The surface that this nanobody covers on bacterial small ribosomal subunit protein bS6 is a stretch of beta sheet, bordered by a loop and a helix. The strands and loop display aliphatic and aromatic side chains among charged ones, while the helix offers alanine and leucine alongside lysines and a glutamate.

Target sequence: MYYYENIAILDPSLGEEELSDATEKIISLITGNGGEIVKNENWGKKDLAYEIHKRTKGFYLFIVFMAPAEVIKKLEDYYKVFDPVFKFMVIKMSKKEIAALIKAMQTDEKKEEETAEEGAEVV

Starting nanobody: QVQLVESGGGSVQAGGSLRLSCAASGSTSSLQVLGWFRQAPGKEREGVAALAKFPALPYYANSVKGRFTVSLDNAKNTVYLQMNSLKPEDTALYYCAARASRSLLLLVEELYDYWGQGTQVTVSA

Structure prediction before any mutation:
Amino acid sequence: MYYYENIAILDPSLGEEELSDATEKIISLITGNGGEIVKNENWGKKDLAYEIHKRTKGFYLFIVFMAPAEVIKKLEDYYKVFDPVFKFMVIKMSKKEIAALIKAMQTDEKKEEETAEEGAEVV
Amino acid sequence: QVQLVESGGGSVQAGGSLRLSCAASGSTSSLQVLGWFRQAPGKEREGVAALAKFPALPYYANSVKGRFTVSLDNAKNTVYLQMNSLKPEDTALYYCAARASRSLLLLVEELYDYWGQGTQVTVSA
């Protein structure tokens, strides 16, 4: 079992239902093959810092997951024939990156708790 | 060994604009992410904006989305922060930072290997 970062850039012209369906398919492939989702962030539609395949926008899906190494080939092979995704990258995480992720997730949980406690302090 | 040198800080009135620059020199070919952090007086340092060279991914803190733009000149190894519609709460010491890690945890300061000295931005009401 290793930690992986997955970024998939999806066609921003797809409707919300199509984007949700595509996201669910990606997650199901990971979990259906012995993977576990650690972090799932929908970054939404974003302007790219430069063109990728003549596109200037994309819908960004960032997923951190744990899985056996065999899952990576299945995921990458899926992306090659999965029309909604026009760019992807899967990166094995280092020990330092895993530690930073865990710390960031703890900080995010802390901020969510503080915001709930400070509901009247939104400025 | 990488050196980062910020420039472009200064004072402006609310609603104004500034452009920060950060020139990277030394062993820059291994750098994968460049970013901007800031620290206001009495507050913790926070991530502002970052750019992963691959896949050309800019990322912004919610407080600056729509107002700030990060960009990169690969030929000069220089990252820019265009700051528009500035507010008094943007007043801070702005740091340039860079790293070799390809992780897309872009505003996690613990992953950054190199830091500049900072440039002051002051926005008056």

Every structure and binding outcome described here comes from computation, and none has been measured. Residues are numbered sequentially along each chain, not by an antibody numbering scheme.

In the starting model, the binder's CDR2 lies across the sheet and the loop holding target Ala49 and Tyr50. CDR3 reaches from target Glu5 and Phe62 in the sheet to the helix bearing Lys96, Glu97 and Ala100. Each trial alters the best design so far, called the incumbent, and is judged against it.

Trial 1 changes binder Leu51 to Ile, and predicted binding stays about the same. This CDR2 leucine only grazes target Ala49, and isoleucine finds no lasting partner. The backbone hydrogen bond from binder Ala56 to target Ala49 and the contact of binder Leu57 with target Tyr60 also disappear, at no evident cost. The starting design remains the incumbent.

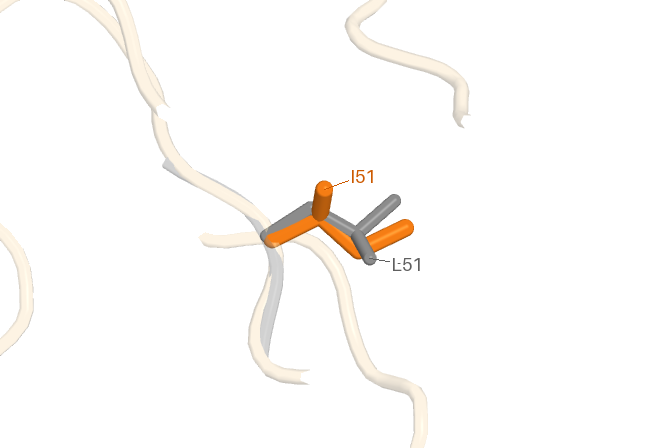
Leu51 to Ile, with the old side chain (gray) overlaid on the new pose (side chain orange) and no target residue, otherwise blue, near enough to draw. In every panel, a dashed line is a polar contact in that particular model; the description keeps to bonds found in a majority of the models.

Trial 2, Leu111 to Trp in CDR3, is predicted to impair binding severely. Leucine rests against Lys96, Glu97 and Ala100 of the target helix, where it can meet the alanine methyl group and the hydrocarbon stems of the charged residues. With tryptophan, the binder cannot be placed reliably. The large indole may not fit this site, although no dependable structure shows that. Leu111 stays.

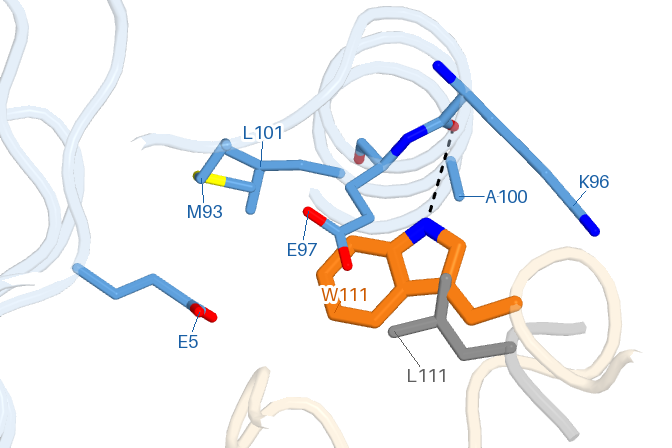
Leu111 to Trp, shown with target residues including Lys96, Glu97, Ala100 and Leu101.

Trial 3 combines Leu104 to Gly with Glu110 to Asp, both in CDR3, and the modelled interaction gets stronger. Glycine gives up leucine's packing against target Ile7 and Phe62 but keeps the backbone hydrogen bond to target Glu5. Aspartate preserves the salt bridge to target Lys103, without glutamate's additional packing there. Lost contacts do not explain a gain. Glycine might let the loop settle more comfortably, but neither substitution can be credited alone. Both pass into the new incumbent.

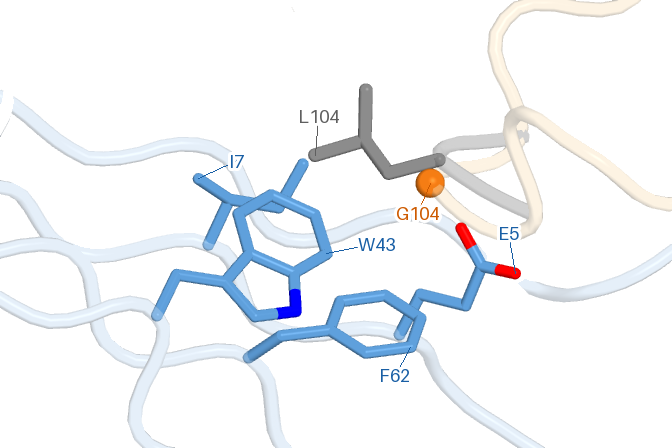
Leu104 to Gly beside target Glu5, Ile7, Trp43 and Phe62.

Trial 4 pairs Phe54 to Ala in CDR2 with Leu111 to Ile in CDR3, leaving computed binding essentially level. Phenylalanine lies against target Lys87 and Met89, whereas alanine just brushes Met89. Isoleucine holds on to target Lys96 and Glu97 but loses Ala100, and binder Val108 picks up target Ala104. The ring appears dispensable and a leucine isomer acceptable, though opposing effects could be cancelling. Neither substitution is kept.

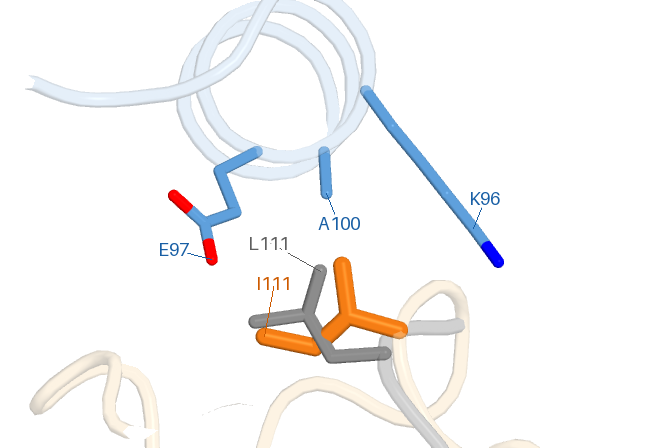
Leu111 to Ile with target Lys96, Glu97 and Ala100.

In trial 5, binder Leu51 to Ser and Gly104 to His together are expected to reduce affinity. Serine loses the faint touch on target Ala49. Histidine keeps the backbone bond to target Glu5 and restores packing against Ile7 and Phe62, yet binder Pro55 loses its backbone hydrogen bond to target Tyr60. Filling space under one loop may disturb the other, although the serine could equally be responsible. The incumbent stands.

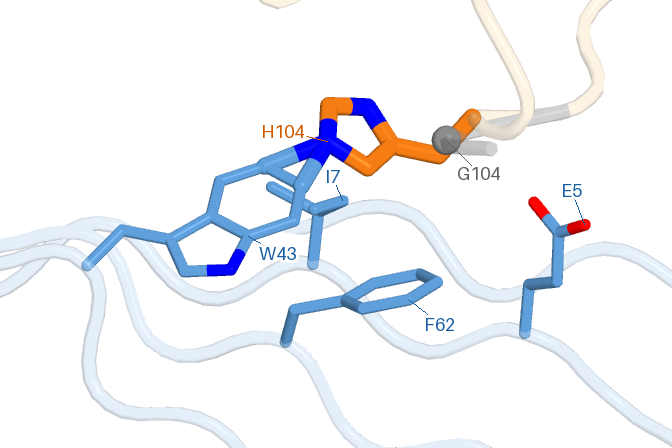
Gly104 to His near target Glu5, Ile7, Trp43 and Phe62.

Trial 6 takes binder Phe54 to Ile, with no appreciable change in predicted binding. The ring's packing against target Lys87 and Met89 gives way to glancing contacts with Tyr50 and Met89. This single substitution supports the reading of trial 4: a side chain can look well packed and still be replaceable. The incumbent retains Phe54.

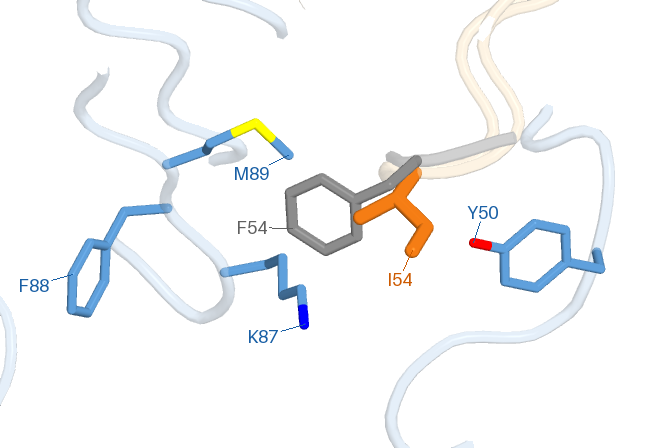
Phe54 to Ile with target Tyr50, Lys87, Phe88 and Met89.

Trial 7 changes Leu105 to Ile in CDR3, and the modelled interaction holds steady. Leucine spans target Phe62 in the sheet and Leu101 in the helix, while isoleucine keeps Leu101 and trades Phe62 for Ala100. One hydrophobic contact seems to stand in for another. With nothing gained, leucine is retained.

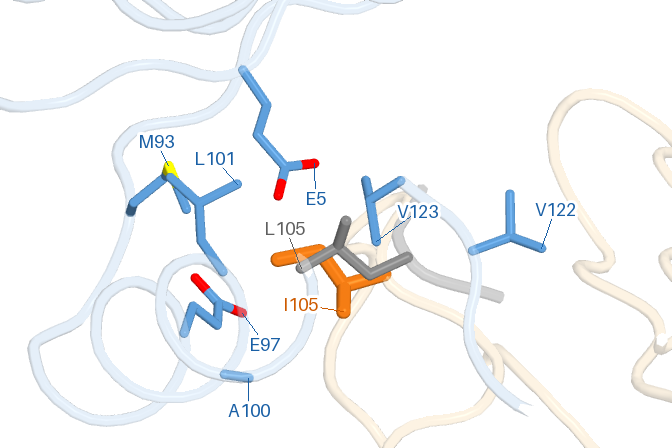
Leu105 to Ile among target residues including Met93, Glu97, Ala100 and Leu101.

Trial 8 introduces Leu105 to Arg and Asp110 to Phe into CDR3, and computed binding goes down sharply. In the incumbent, these positions supply hydrophobic packing against target Phe62 and Leu101 and the salt bridge to target Lys103. The variant has no trustworthy pose to compare. Putting a charge on a nonpolar patch and taking the acid away from a lysine are both plausible causes, and this trial cannot separate them. Both substitutions are dropped.

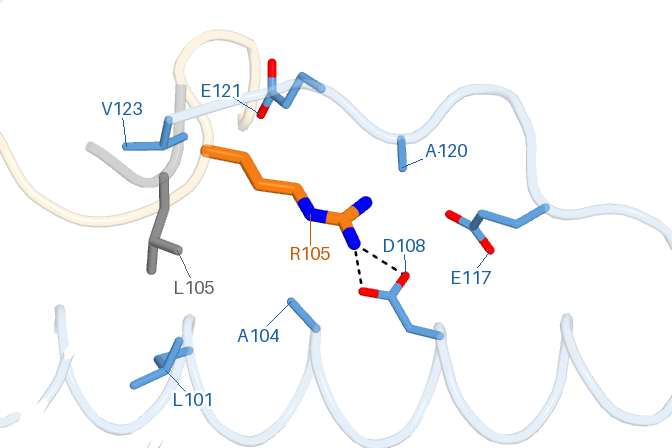
Leu105 to Arg, drawn with target residues including Leu101, Ala104 and Asp108.

With Lys53 to Leu in CDR2 and Gly104 to Ile in CDR3, predicted binding is weaker in trial 9. Position 53 keeps its hydrogen bond to target Tyr50, which uses the backbone and so need not depend on lysine. Ile104 keeps the backbone bond to target Glu5 and adds packing against Glu5, Ile7 and Phe62, but binder Leu105 loses Phe62. A bulky residue at 104 may compete with its neighbour, though a cost from removing the lysine cannot be excluded. The pair is rejected.

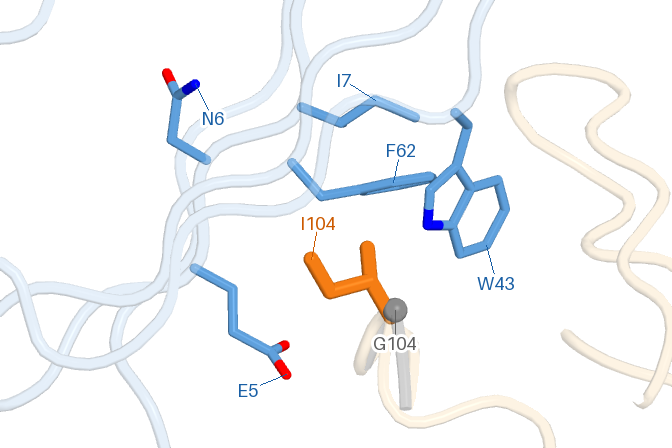
Gly104 to Ile alongside target Glu5, Asn6, Ile7, Trp43 and Phe62.

Trial 10, binder Leu111 to Gln, is predicted to impair binding. Glutamine makes no stable contact in place of leucine's with target Lys96, Glu97 and Ala100, and the binder shifts. CDR2 gains contacts with target Ile7, Ile9 and Val123, but binder Tyr59 leaves target Trp43, and binder Ser101 and Ser103 lose their respective hydrogen bonds to target Glu97 and Glu5. This suggests that a nonpolar residue at 111 helps hold CDR3 in position. Leucine stays.

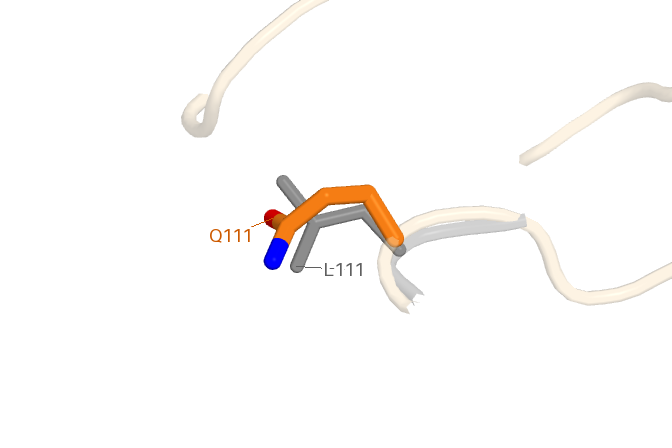
Leu111 to Gln, with the old binder superimposed on the new pose and no target residue within drawing range.

Trial 11 joins Leu106 to Gly with Leu111 to Glu in CDR3, and the modelled interaction gets much weaker. Beforehand, Leu106 only skims target Trp43, while Leu111 sits on the helix. Afterwards, the binder's placement is too uncertain to read contacts from. Glutamate might seem a partner for target Lys96, but it would also bring negative charge near Glu97 and remove hydrophobic surface. The glycine could loosen the loop as well. Neither is adopted.

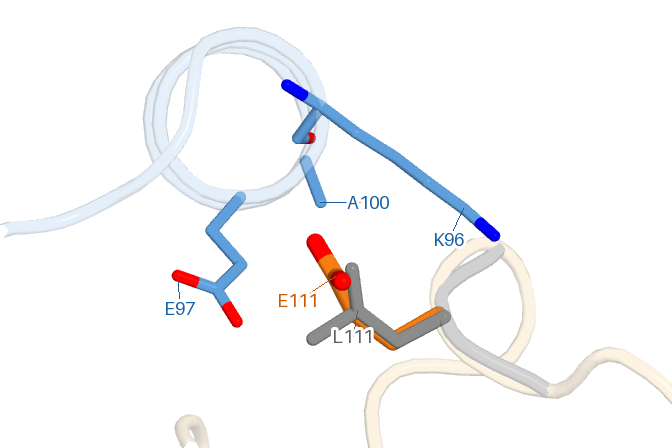
Leu111 to Glu, overlaid on the earlier design's pose, with target Lys96, Glu97 and Ala100.

Trial 12 changes Pro58 to Leu in CDR2 and is expected to enhance affinity. Proline hardly reaches target Asp47 and Ala49, whereas leucine settles against both and against Leu48 between them. Binder Pro55 also gains contact with target Met89, while binder Tyr59 loses target Trp43. The longer nonpolar side chain probably covers this edge of the site better, and releasing proline's backbone constraint may help. Leu58 joins the incumbent.

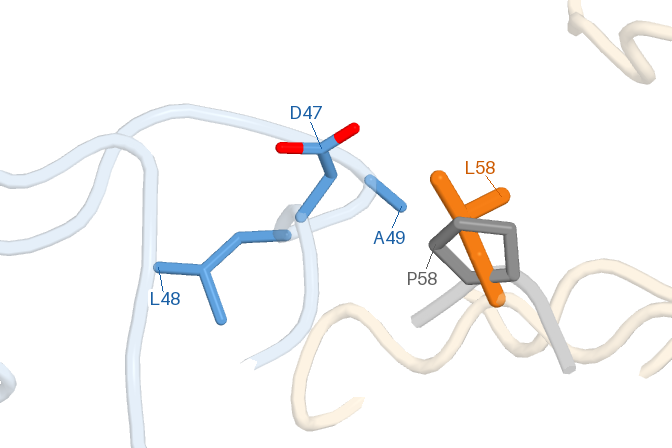
Pro58 to Leu next to target Asp47, Leu48 and Ala49.

Trial 13 shortens binder Leu105 to Ala, and computed binding goes down. Packing against target Phe62 and Leu101 is replaced by marginal contact with Glu5 and Phe62. Since isoleucine is tolerated here, the likely requirement is enough hydrophobic bulk to fill the space between sheet and helix. The incumbent keeps its leucine.

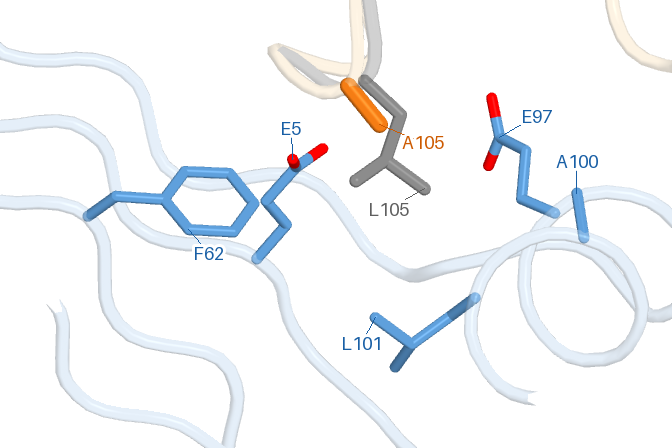
Leu105 to Ala with target Glu5, Phe62, Glu97, Ala100 and Leu101.

In trial 14, binder Leu111 to Pro makes predicted binding far weaker. Proline still meets target Ala100, as binder Val108 now does too, but the contacts with target Lys96 and Glu97 are gone. Its short reach probably matters, and its ring, which restricts the backbone and removes an amide hydrogen, may distort CDR3. The substitution is discarded.

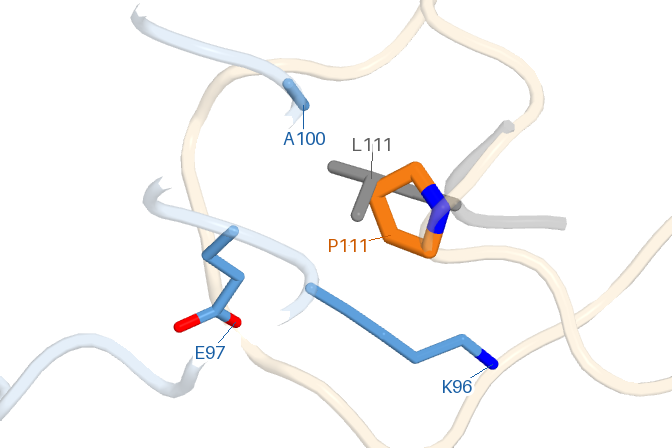
Leu111 to Pro beside target Lys96, Glu97 and Ala100.

Trial 15 changes Pro55 to Val in CDR2, and the modelled interaction gets much stronger. Valine keeps the contact with target Met89 and the backbone hydrogen bond to Tyr60, while exchanging Ile9 for Ile7. Next door, binder Phe54 gains backbone hydrogen bonds to target Tyr50 and Lys87. Binder Leu57 now meets target Lys46, and binder Lys65 no longer sits near that like charge. Binder Ala56 and Leu58 give up packing against target Ala49 and Asp47, respectively. Replacing proline plausibly lets the backbone align better with its partners while the side chain stays hydrophobic. Val55 is carried forward.

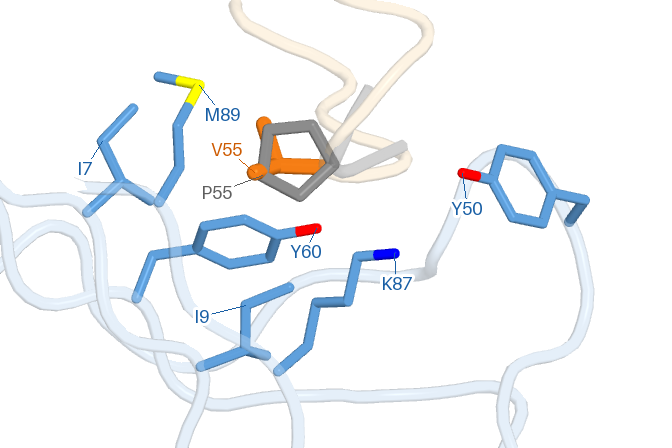
Pro55 to Val among target Ile7, Ile9, Tyr50, Tyr60, Lys87 and Met89.

Trial 16 combines Gly104 to Ala and Leu106 to Thr in CDR3, and expected affinity is little changed. Alanine keeps the backbone bond to target Glu5 and adds packing against Ile7, Trp43 and Phe62, while binder Leu58 regains target Asp47. Neither residue at 106 engages the target consistently. There appears to be room for a methyl group at 104, but the added contacts bring no clear benefit, so the incumbent is unchanged.

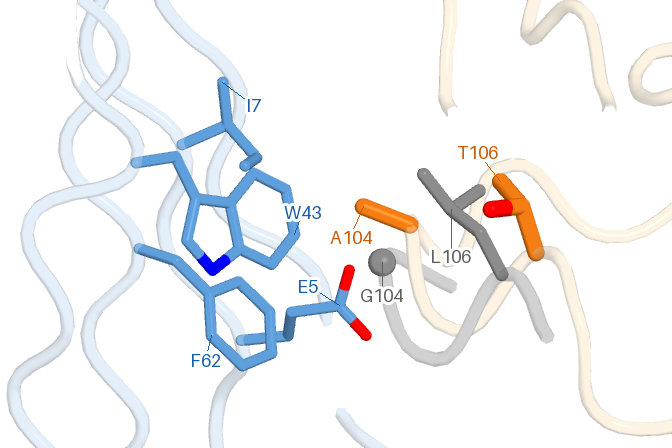
Gly104 to Ala and Leu106 to Thr, with target Glu5, Ile7, Trp43 and Phe62.

The best design overall is the one from trial 15, carrying Pro55 to Val, Pro58 to Leu, Leu104 to Gly and Glu110 to Asp. Its interface is modelled with confidence, and its predicted binding is far stronger than that of the starting nanobody.

Final sequence: QVQLVESGGGSVQAGGSLRLSCAASGSTSSLQVLGWFRQAPGKEREGVAALAKFVALLYYANSVKGRFTVSLDNAKNTVYLQMNSLKPEDTALYYCAARASRSGLLLVEDLYDYWGQGTQVTVSA

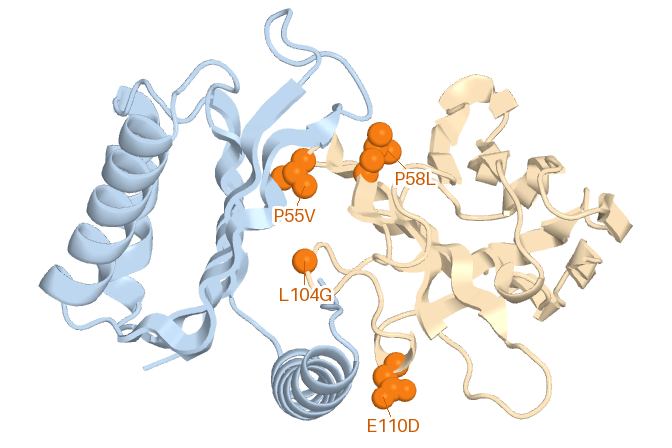
The whole final complex, with the target pale blue, the binder pale orange and the side chains that differ from the start as orange spheres.

Against this target, the predictions favor a CDR2 whose backbone, from residues 53 to 56, hydrogen bonds to target Ala49, Tyr50, Tyr60 and Lys87. They prefer aliphatic side chains to proline in this loop, with binder Val55 against target Ile7 and Met89 and binder Leu58 against target Ala49. Binder position 54 need not be aromatic.

In CDR3, they favor leucine-sized hydrophobic residues at 105, between target Phe62 and Leu101, and at 111, on the helix. A small residue at 104, bonded through its backbone to target Glu5, and an aspartate at 110 facing target Lys103 also fit, though that evidence comes only from paired substitutions. The choices to avoid are alanine at 105 and tryptophan, glutamine or proline at 111. With less certainty, the predictions also argue against bulk at 104, charge at 105 or 111, and loss of the acid at 110.